# Recognizing an aromatic surface on a DB domain

A surface that mixes aromatic rings and leucines with charged side chains poses a double problem: a partner must cover the nonpolar groups while leaving the charges access to water or to polar partners. The target here, a Rhabditida protein containing the DB domain of unknown function, presents such a site to a helical minibinder of 94 residues. All structures and binding outcomes below come from computation, and none has been measured.

Target sequence: MACCEDRHLPDSCLSKCTYRTYTREALQAMYFRTDKCPMQAAADIQFCAAQGRDHRDCCARNGVTTTLAGNKCLTFCDQRPGNITQLDFSYLSCYERFDNMKQCFWSAVNAEHGRLPPRRFGSF

Starting binder: GMSPEDRRIMRELREYIQLLIRVARSTRDPEARREAKRVLFYLMFILEAFEEIFRRERERGGFTPYDLDQLAAAREHFYHYKRAFERFVRRFLN

Computed backbone of the complex, before any changes:
Amino acid sequence: MACCEDRHLPDSCLSKCTYRTYTREALQAMYFRTDKCPMQAAADIQFCAAQGRDHRDCCARNGVTTTLAGNKCLTFCDQRPGNITQLDFSYLSCYERFDNMKQCFWSAVNAEHGRLPPRRFGSF
Amino acid sequence: GMSPEDRRIMRELREYIQLLIRVARSTRDPEARREAKRVLFYLMFILEAFEEIFRRERERGGFTPYDLDQLAAAREHFYHYKRAFERFVRRFLN
């Protein structure tokens, strides 16, 4: 939660800043405006979920490239500041591995902080 | 300029999307609901991509090379996720 709060995301978006609630379904609701969190916030949420780090090695091992879009999907796993890739429609199939990406992000949190109850460290 | 193929694709997308919305709202089977929502996610984005590509073409009076690449990708994704839609129908609606 601290990262999302520090980026001044609206309250409607803060509910999505946990590994449980940041889902493909949430992104769908944001995109089609059935959720009050604007889709423009998705970049900040992704950045916070990934701790602003490069997870491409884990993502490659975790099958993130096994989609129609292939290696392009590693873009979602490199969330270092300043590396903004212009996304277009051709990245759509990457969402088939959204949970695989999140597993990498969550594993990095656990490795850094040790094993604690998921609820306490599930927010970002 | 929309080709007959692209017109057919967009019509089919709208039909599939409407069917999936109805299933997601009415089904008592949680697996059918999850899968309907999953396929719906991809088809809705594909339809949006077609709409945006043709909107830009109308505004500019033609396609750029980038637009043509995006259109080819949209067609490829349509046929890919049409197979997912057909599997959904076979599994849950037969």
């Amino acid at each position: 939660m601290a990262c999302c709060e520090d980026r001044h995301l609206p309250d409607s978006c803060l509910s999505k800043c946990t590994y449980r609630t940041y889902t493909r379904e949430a992104l769908q609701a944001m995109y089609f405006r059935t959720d009050k969190c604007p889709m423009q916030a998705a970049a900040d949420i992704q950045f916070c979920a990934a701790q602003g780090r490069d997870h491409r090695d884990c993502c490659a091992r975790n099958g993130v490239t096994t989609t129609l879009a292939g290696n392009k999907c590693l873009t979602f796993c490199d969330q270092r500041p300043g590396n903004i890739t212009q996304l277009d429609f051709s990245y759509l199939s990457c969402y088939e591995r959204f949970d695989n990406m999140k597993q990498c992000f969550w594993s990095a949190v656990n490795a850094e902080h040790g094993r604690l109850p998921p609820r306490r460290f599930g927010s970002f | 300029g929309m080709s007959p193929e692209d017109r057919r694709i967009m019509r089919e997308l709208r039909e599939y999307i409407q069917l999936l919305i109805r299933v997601a709202r009415s089904t008592r089977d949680p697996e059918a609901r999850r899968e309907a929502k999953r396929v719906l996610f991809y088809l809705m984005f594909i339809l949006e991509a077609f709409e945006e590509i043709f909107r830009r073409e109308r505004e500019r009076g033609g396609f750029t090379p980038y637009d043509l690449d995006q259109l080819a990708a949209a067609r490829e994704h349509f046929y890919h996720y049409k197979r997912a839609f057909e599997r959904f129908v076979r599994r849950f609606l037969n």

The binder meets the target with its second and third helices. Each trial makes one or more swaps in the reference, the best design so far, which is initially the starting binder.

## The facing helices

Trial 1 makes F41V+A74L. Binder Phe41 lies against target Arg24, Gln28 and Tyr95, and binder Ala74 touches target Phe89. Computed binding goes down. The valine keeps Gln28 and Tyr95 and reaches target Phe32 but loses Arg24. The leucine still meets Phe89, which trades contact with binder Ile46 for binder Phe45. Either the lost ring or crowding near Phe89 could be responsible.

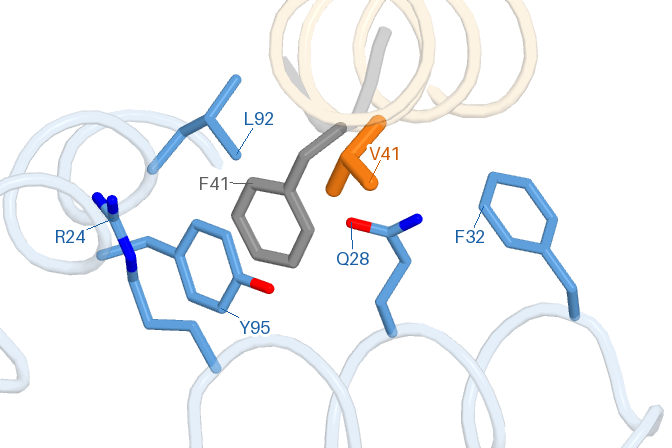
F41V, with the old side chain in gray, the new one in orange, and target Arg24, Gln28, Phe32, Leu92 and Tyr95 in blue. The close-ups each come from a single predicted structure, whose polar contacts are dashed; the text follows the consensus of the predictions, so the two can differ.

In trial 2, L40F enlarges a binder leucine that only grazes target Gln28. Computed binding falls. The phenylalanine engages Gln28 no more than the leucine does, although binder Phe45 picks up target Phe89 and binder Glu48 picks up target Phe32. These contacts do not explain the decline.

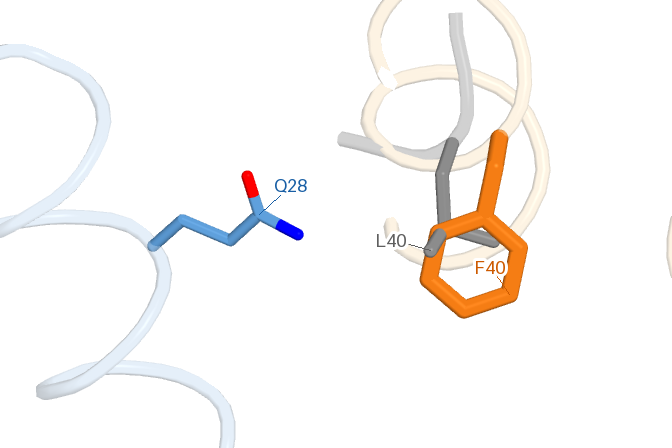
L40F beside target Gln28.

Trial 3 introduces acids through F41D+H77E. Binder Phe41 covers target Arg24, Gln28 and Tyr95, while binder His77 sits among target Leu68, Phe89 and Leu92. Computed binding goes down steeply, and no reliable bound arrangement emerges. Burying carboxylates against largely nonpolar groups is probably costly, though the share of each swap is unknown.

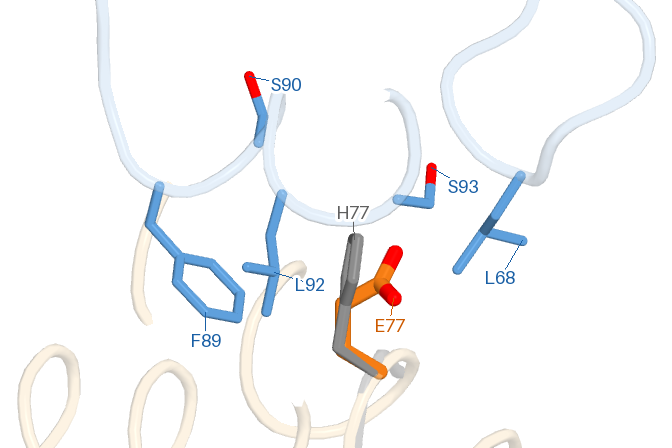
H77E, with the variant laid onto the earlier design's pose, near target Leu68, Phe89 and Leu92.

Trial 4, F41L+Y42R, replaces the same phenylalanine along with binder Tyr42, which rests on target Leu92, Tyr95 and Glu96. The result is a large drop in computed binding, with the binder's placement uncertain. Arginine might in principle pair with Glu96, but any such benefit seems outweighed by the removal of adjacent rings.

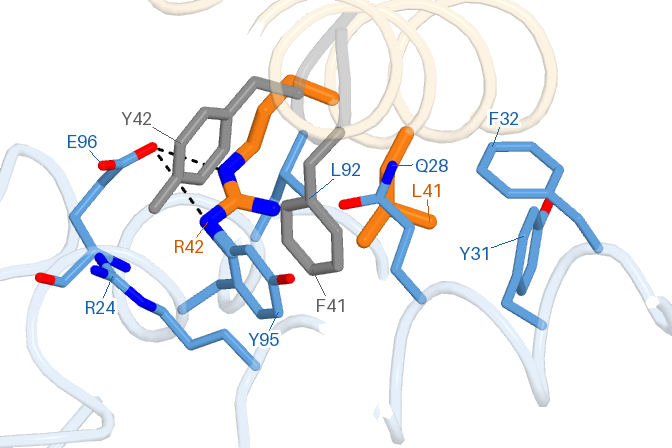
F41L+Y42R among target residues including Arg24, Gln28, Leu92, Tyr95 and Glu96.

Trial 5 is Y81E. Binder Tyr81 leans on target Glu96 and forms a hydrogen bond with it. Computed binding goes far down, leaving no dependable model of the new contacts. A likely cause is that the swap removes a hydrogen bond donor and sets one negative charge beside another.

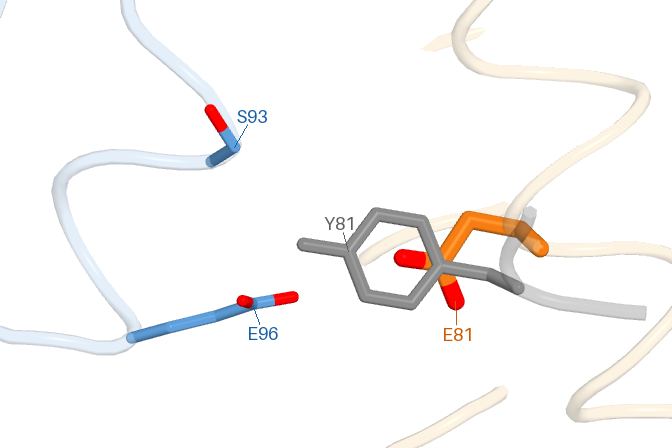
Y81E with target Ser93 and Glu96.

In trial 6, M44Y puts a ring in place of the binder methionine that contacts target Phe32. Computed binding holds about level, and the reference is kept. The tyrosine also meets Phe32, and binder Phe45 gains contact with target Phe89. In this setting, the ring appears to offer nothing beyond what the flexible methionine supplies.

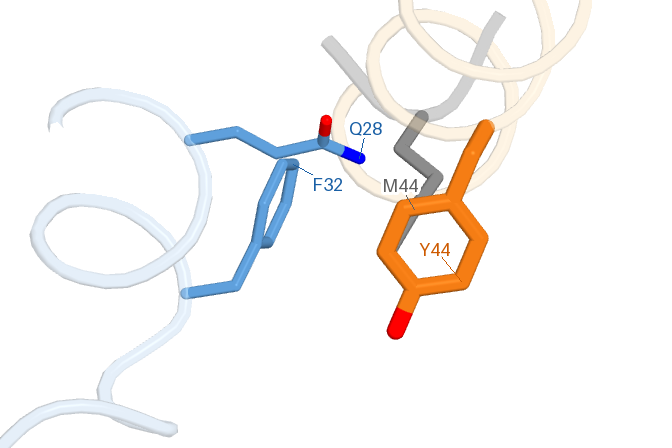
M44Y with target Gln28 and Phe32.

Trial 7 combines M44V+I46F. Binder Met44 touches target Phe32, and binder Ile46 fits against target Phe89 and Leu92. Computed binding drops sharply, and the complex cannot be modelled with confidence. Valine may be too short to reach Phe32, or phenylalanine too bulky for the isoleucine's space.

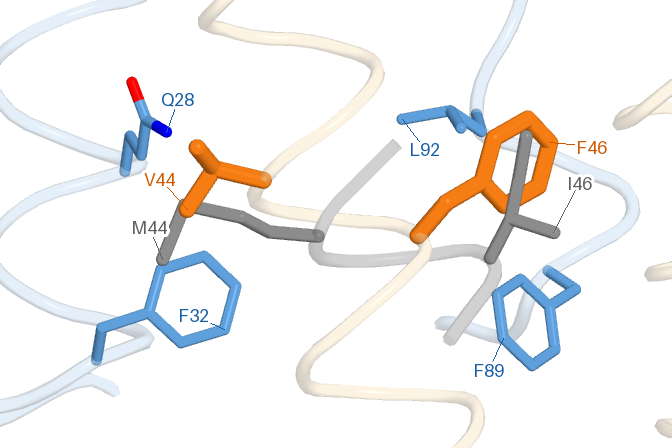
M44V+I46F with target Gln28, Phe32, Phe89 and Leu92.

## The target's acids, Asp88 and Glu96

Trial 8, Y66R, replaces a binder tyrosine that is hydrogen bonded to target Asp88. Computed binding goes up, and this variant becomes the reference. The arginine only brushes Asp88, and binder Gln70 no longer nestles against that residue, so close contacts do not account for the gain. Attraction between opposite charges, which acts over longer distances, is a plausible explanation.

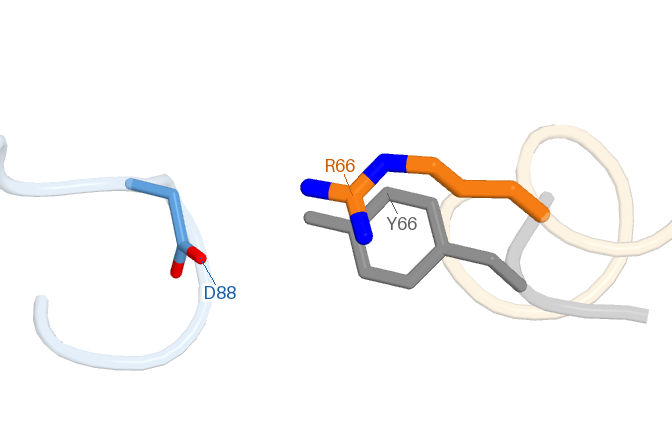
Y66R beside target Asp88.

Trial 9 makes Y81H. In the new reference, binder Tyr81 touches target Ser93 as well as its hydrogen bond partner, target Glu96. Computed binding falls a long way, and the bound geometry is unresolved. Histidine can donate a hydrogen bond but has a shorter reach. Together with Y81E, this suggests that the position depends on tyrosine's length and terminal hydroxyl.

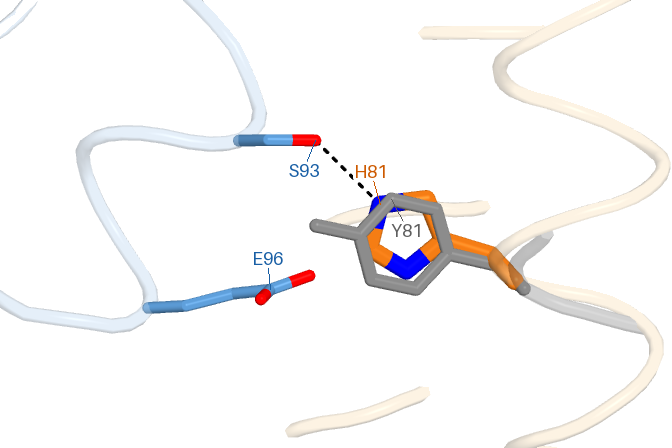
Y81H with target Ser93 and Glu96.

Trial 10 is Y42E+E48L. Binder Tyr42 lies on target Leu92, Tyr95 and Glu96, and in this reference also forms hydrogen bonds to the backbone of Tyr95 and Glu96. Binder Glu48 touches and hydrogen bonds to target Tyr31. Computed binding goes down heavily, with no trustworthy pose. Repulsion between the new glutamate and Glu96 could contribute, as could the loss of either original residue's hydrogen bonding.

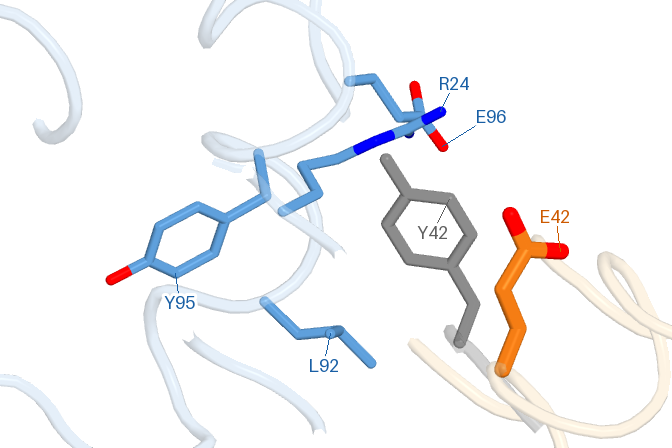
Y42E with target Arg24, Leu92, Tyr95 and Glu96.

In trial 11, Y42W+A74R enlarges both that binder tyrosine, beside target Leu92, Tyr95 and Glu96, and the binder alanine next to target Phe89. A large loss of computed binding follows, and the binder finds no well-defined position. Tryptophan cannot place a hydrogen bond donor just where tyrosine does, and arginine may crowd Phe89; either could matter.

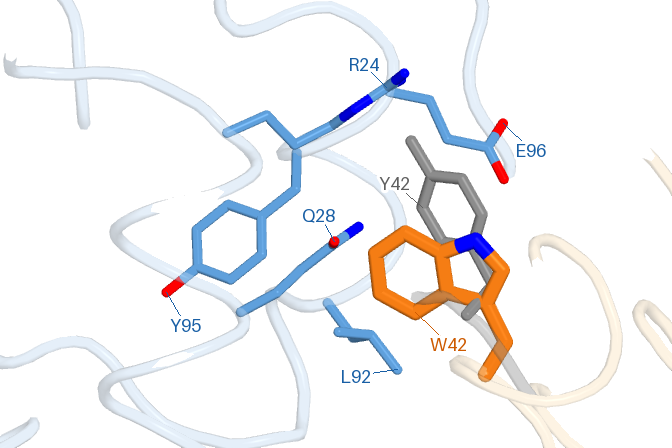
Y42W with target Arg24, Gln28, Leu92, Tyr95 and Glu96.

## Around target Phe89 and Tyr95

Trial 12 makes Q70W+A73I on the third helix. Binder Gln70 has no persistent target contact in the reference, and binder Ala73 touches target Phe89. Computed binding rises, and both swaps join Y66R in the reference. The tryptophan spreads over target Asp88, Phe89 and Ser90, and the isoleucine meets Phe89 and Ser90, while binder Ile46 loses target Leu92. Fuller coverage around Phe89 is the likely benefit, though neither swap is tested alone.

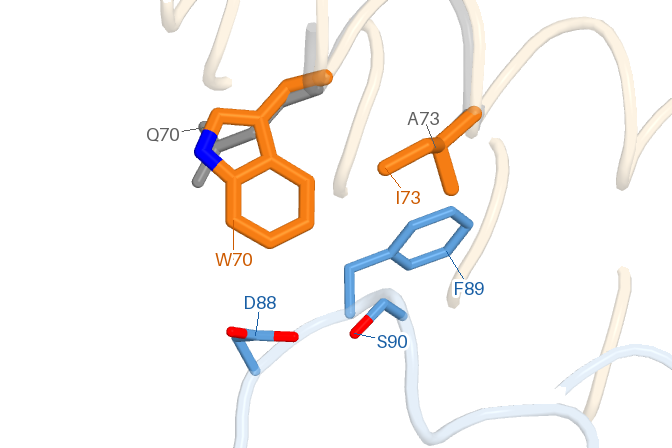
Q70W+A73I with target Asp88, Phe89 and Ser90.

Trial 13, Y42F+W70N, removes the hydroxyl of binder Tyr42, which bonds to the target backbone at Tyr95 and Glu96, and the ring system of binder Trp70, which covers target Asp88, Phe89 and Ser90. Computed binding is essentially unchanged, so the reference stands. The phenylalanine keeps contact with target Leu92, Tyr95 and Glu96 without the hydrogen bonds, and the asparagine makes no lasting contact. Unless the swaps offset each other, neither the hydroxyl nor the tryptophan is essential.

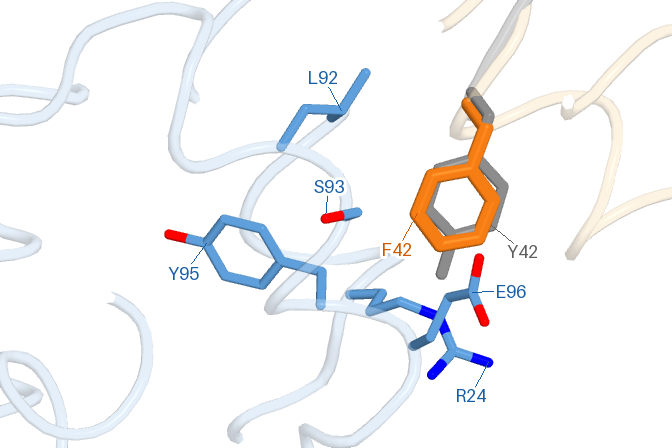
Y42F with target Arg24, Leu92, Ser93, Tyr95 and Glu96.

Trial 14 redistributes bulk through F41W+F45L. Binder Phe41 contacts target Arg24, Gln28 and Tyr95, and binder Phe45 now spans target Gln28, Tyr31, Phe32 and Leu92. Computed binding goes down markedly. The tryptophan adds target Leu27, Tyr31 and Phe32, but the leucine retains only Tyr31 and Leu92. Binder Tyr42 also loses its contact with Tyr95 and its backbone hydrogen bonds. The larger ring may be gaining surface at the expense of its neighbors' fit, or the leucine may leave a gap.

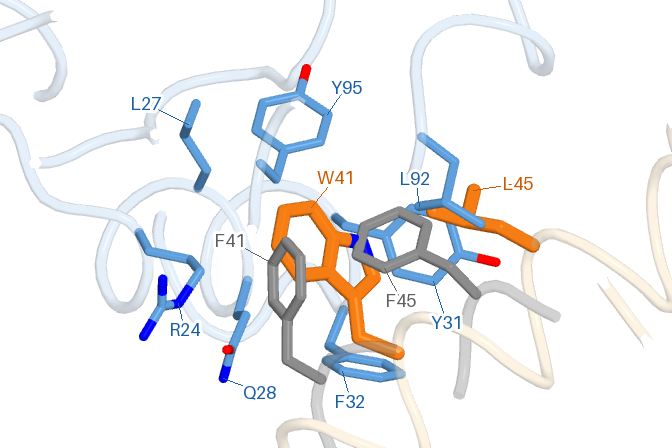
F41W+F45L with target Arg24, Leu27, Gln28, Tyr31, Phe32, Leu92 and Tyr95.

In trial 15, Y42I+A74W replaces the binder ring lying on target Leu92, Tyr95 and Glu96, and a binder alanine that now only skims target Phe89. Computed binding plunges, and the new contacts cannot be assigned. Branched isoleucine may be a poor substitute for a flat ring, and tryptophan may not fit at binder position 74.

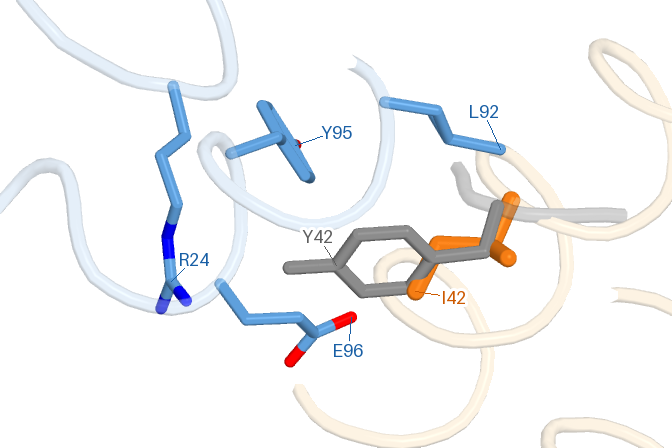
Y42I with target Arg24, Leu92, Tyr95 and Glu96.

## Along the binder's second helix

Trial 16 is L40T, at the binder leucine that makes only glancing contact with target Gln28. Computed binding goes down by a wide margin. The threonine has no stable target contact, binder Tyr42 loses its hydrogen bond to the backbone of target Tyr95, and binder Phe45 parts from Gln28. Since phenylalanine is also unfavorable here, leucine's shape and helix-forming tendency may help position the residues that do face the target.

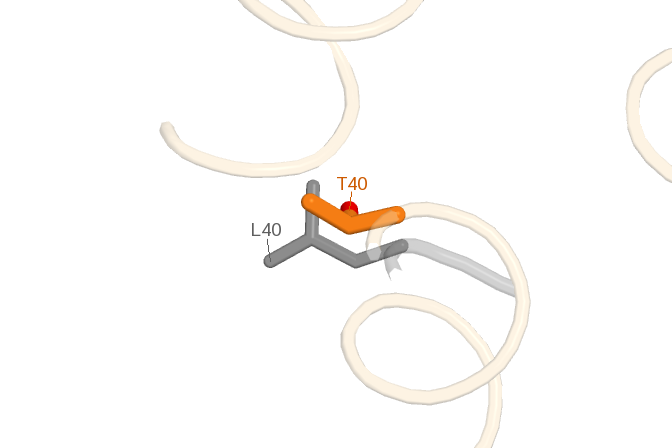
L40T, with no target residue close enough to be drawn.

Trial 17, Y42Q+W70N, puts amides in place of binder Tyr42, against target Leu92, Tyr95 and Glu96, and binder Trp70, against target Asp88, Phe89 and Ser90. Computed binding falls steeply, with no credible pose. The comparison with trial 13 is informative because the variants differ only at position 42. Phenylalanine sustains computed binding there and glutamine does not, which points to the ring as the important feature.

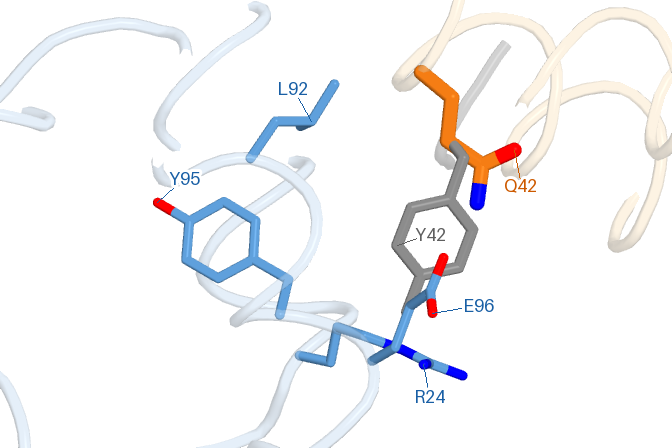
Y42Q with target Arg24, Leu92, Tyr95 and Glu96.

Trial 18 applies M44Y to the current reference, where binder Met44 still rests against target Phe32. Computed binding goes far down. The tyrosine keeps that contact, but binder Phe45 loses target Gln28 and Phe32. The starting binder, in which this swap is neutral, lacks those Phe45 contacts to begin with. The tyrosine may therefore disturb a fit that has developed since, and a swap tolerated in one design need not be tolerated in a close relative.

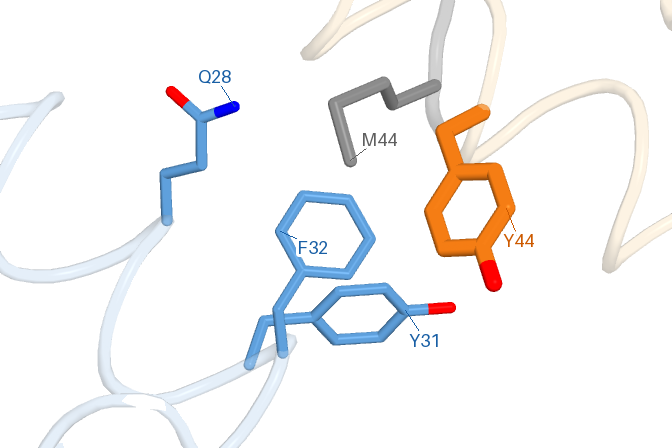
M44Y with target Gln28, Tyr31 and Phe32.

## The whole interface

The best design overall comes from trial 12 and carries Y66R+Q70W+A73I. Its computed binding is far above that of the starting binder, and its interface is predicted with confidence.

Final binder: GMSPEDRRIMRELREYIQLLIRVARSTRDPEARREAKRVLFYLMFILEAFEEIFRRERERGGFTPRDLDWLAIAREHFYHYKRAFERFVRRFLN

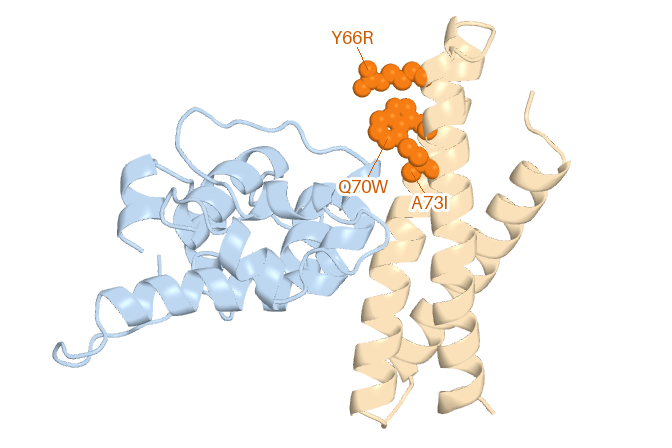
The final complex, with the target in pale blue, the binder in pale orange, and the side chains changed by Y66R+Q70W+A73I as orange spheres.

The predictions favor an aromatic core on the binder's second helix. Binder Phe41 lies against target Arg24, Gln28 and Tyr95, and binder Phe45 against target Gln28, Tyr31, Phe32 and Leu92, although both are changed only in combined swaps. Binder position 42 favors tyrosine or phenylalanine over target Leu92, Tyr95 and Glu96. Around this core, binder Leu40 appears to give support, methionine is the safer choice at position 44 beside target Phe32, and binder Glu48 meets target Tyr31.

On the third helix, the predictions favor Tyr81 reaching target Glu96, arginine at position 66 near target Asp88, and larger nonpolar side chains at positions 70 and 73 taken together, though Trp70 appears replaceable. Binder Ile46, Ala49 and His77 complete the cover of target Phe89, while binder Glu76, His77 and His80 meet target Leu68.

The changes to avoid are replacing Tyr81 with a shorter polar residue, removing the ring at position 42, and treating Leu40 as free to vary because it hardly contacts the target. Acids at binder positions 41, 42 or 77, tryptophan at 41 or 42, and added bulk at 46 or 74 also accompany lower computed binding, though always alongside another swap.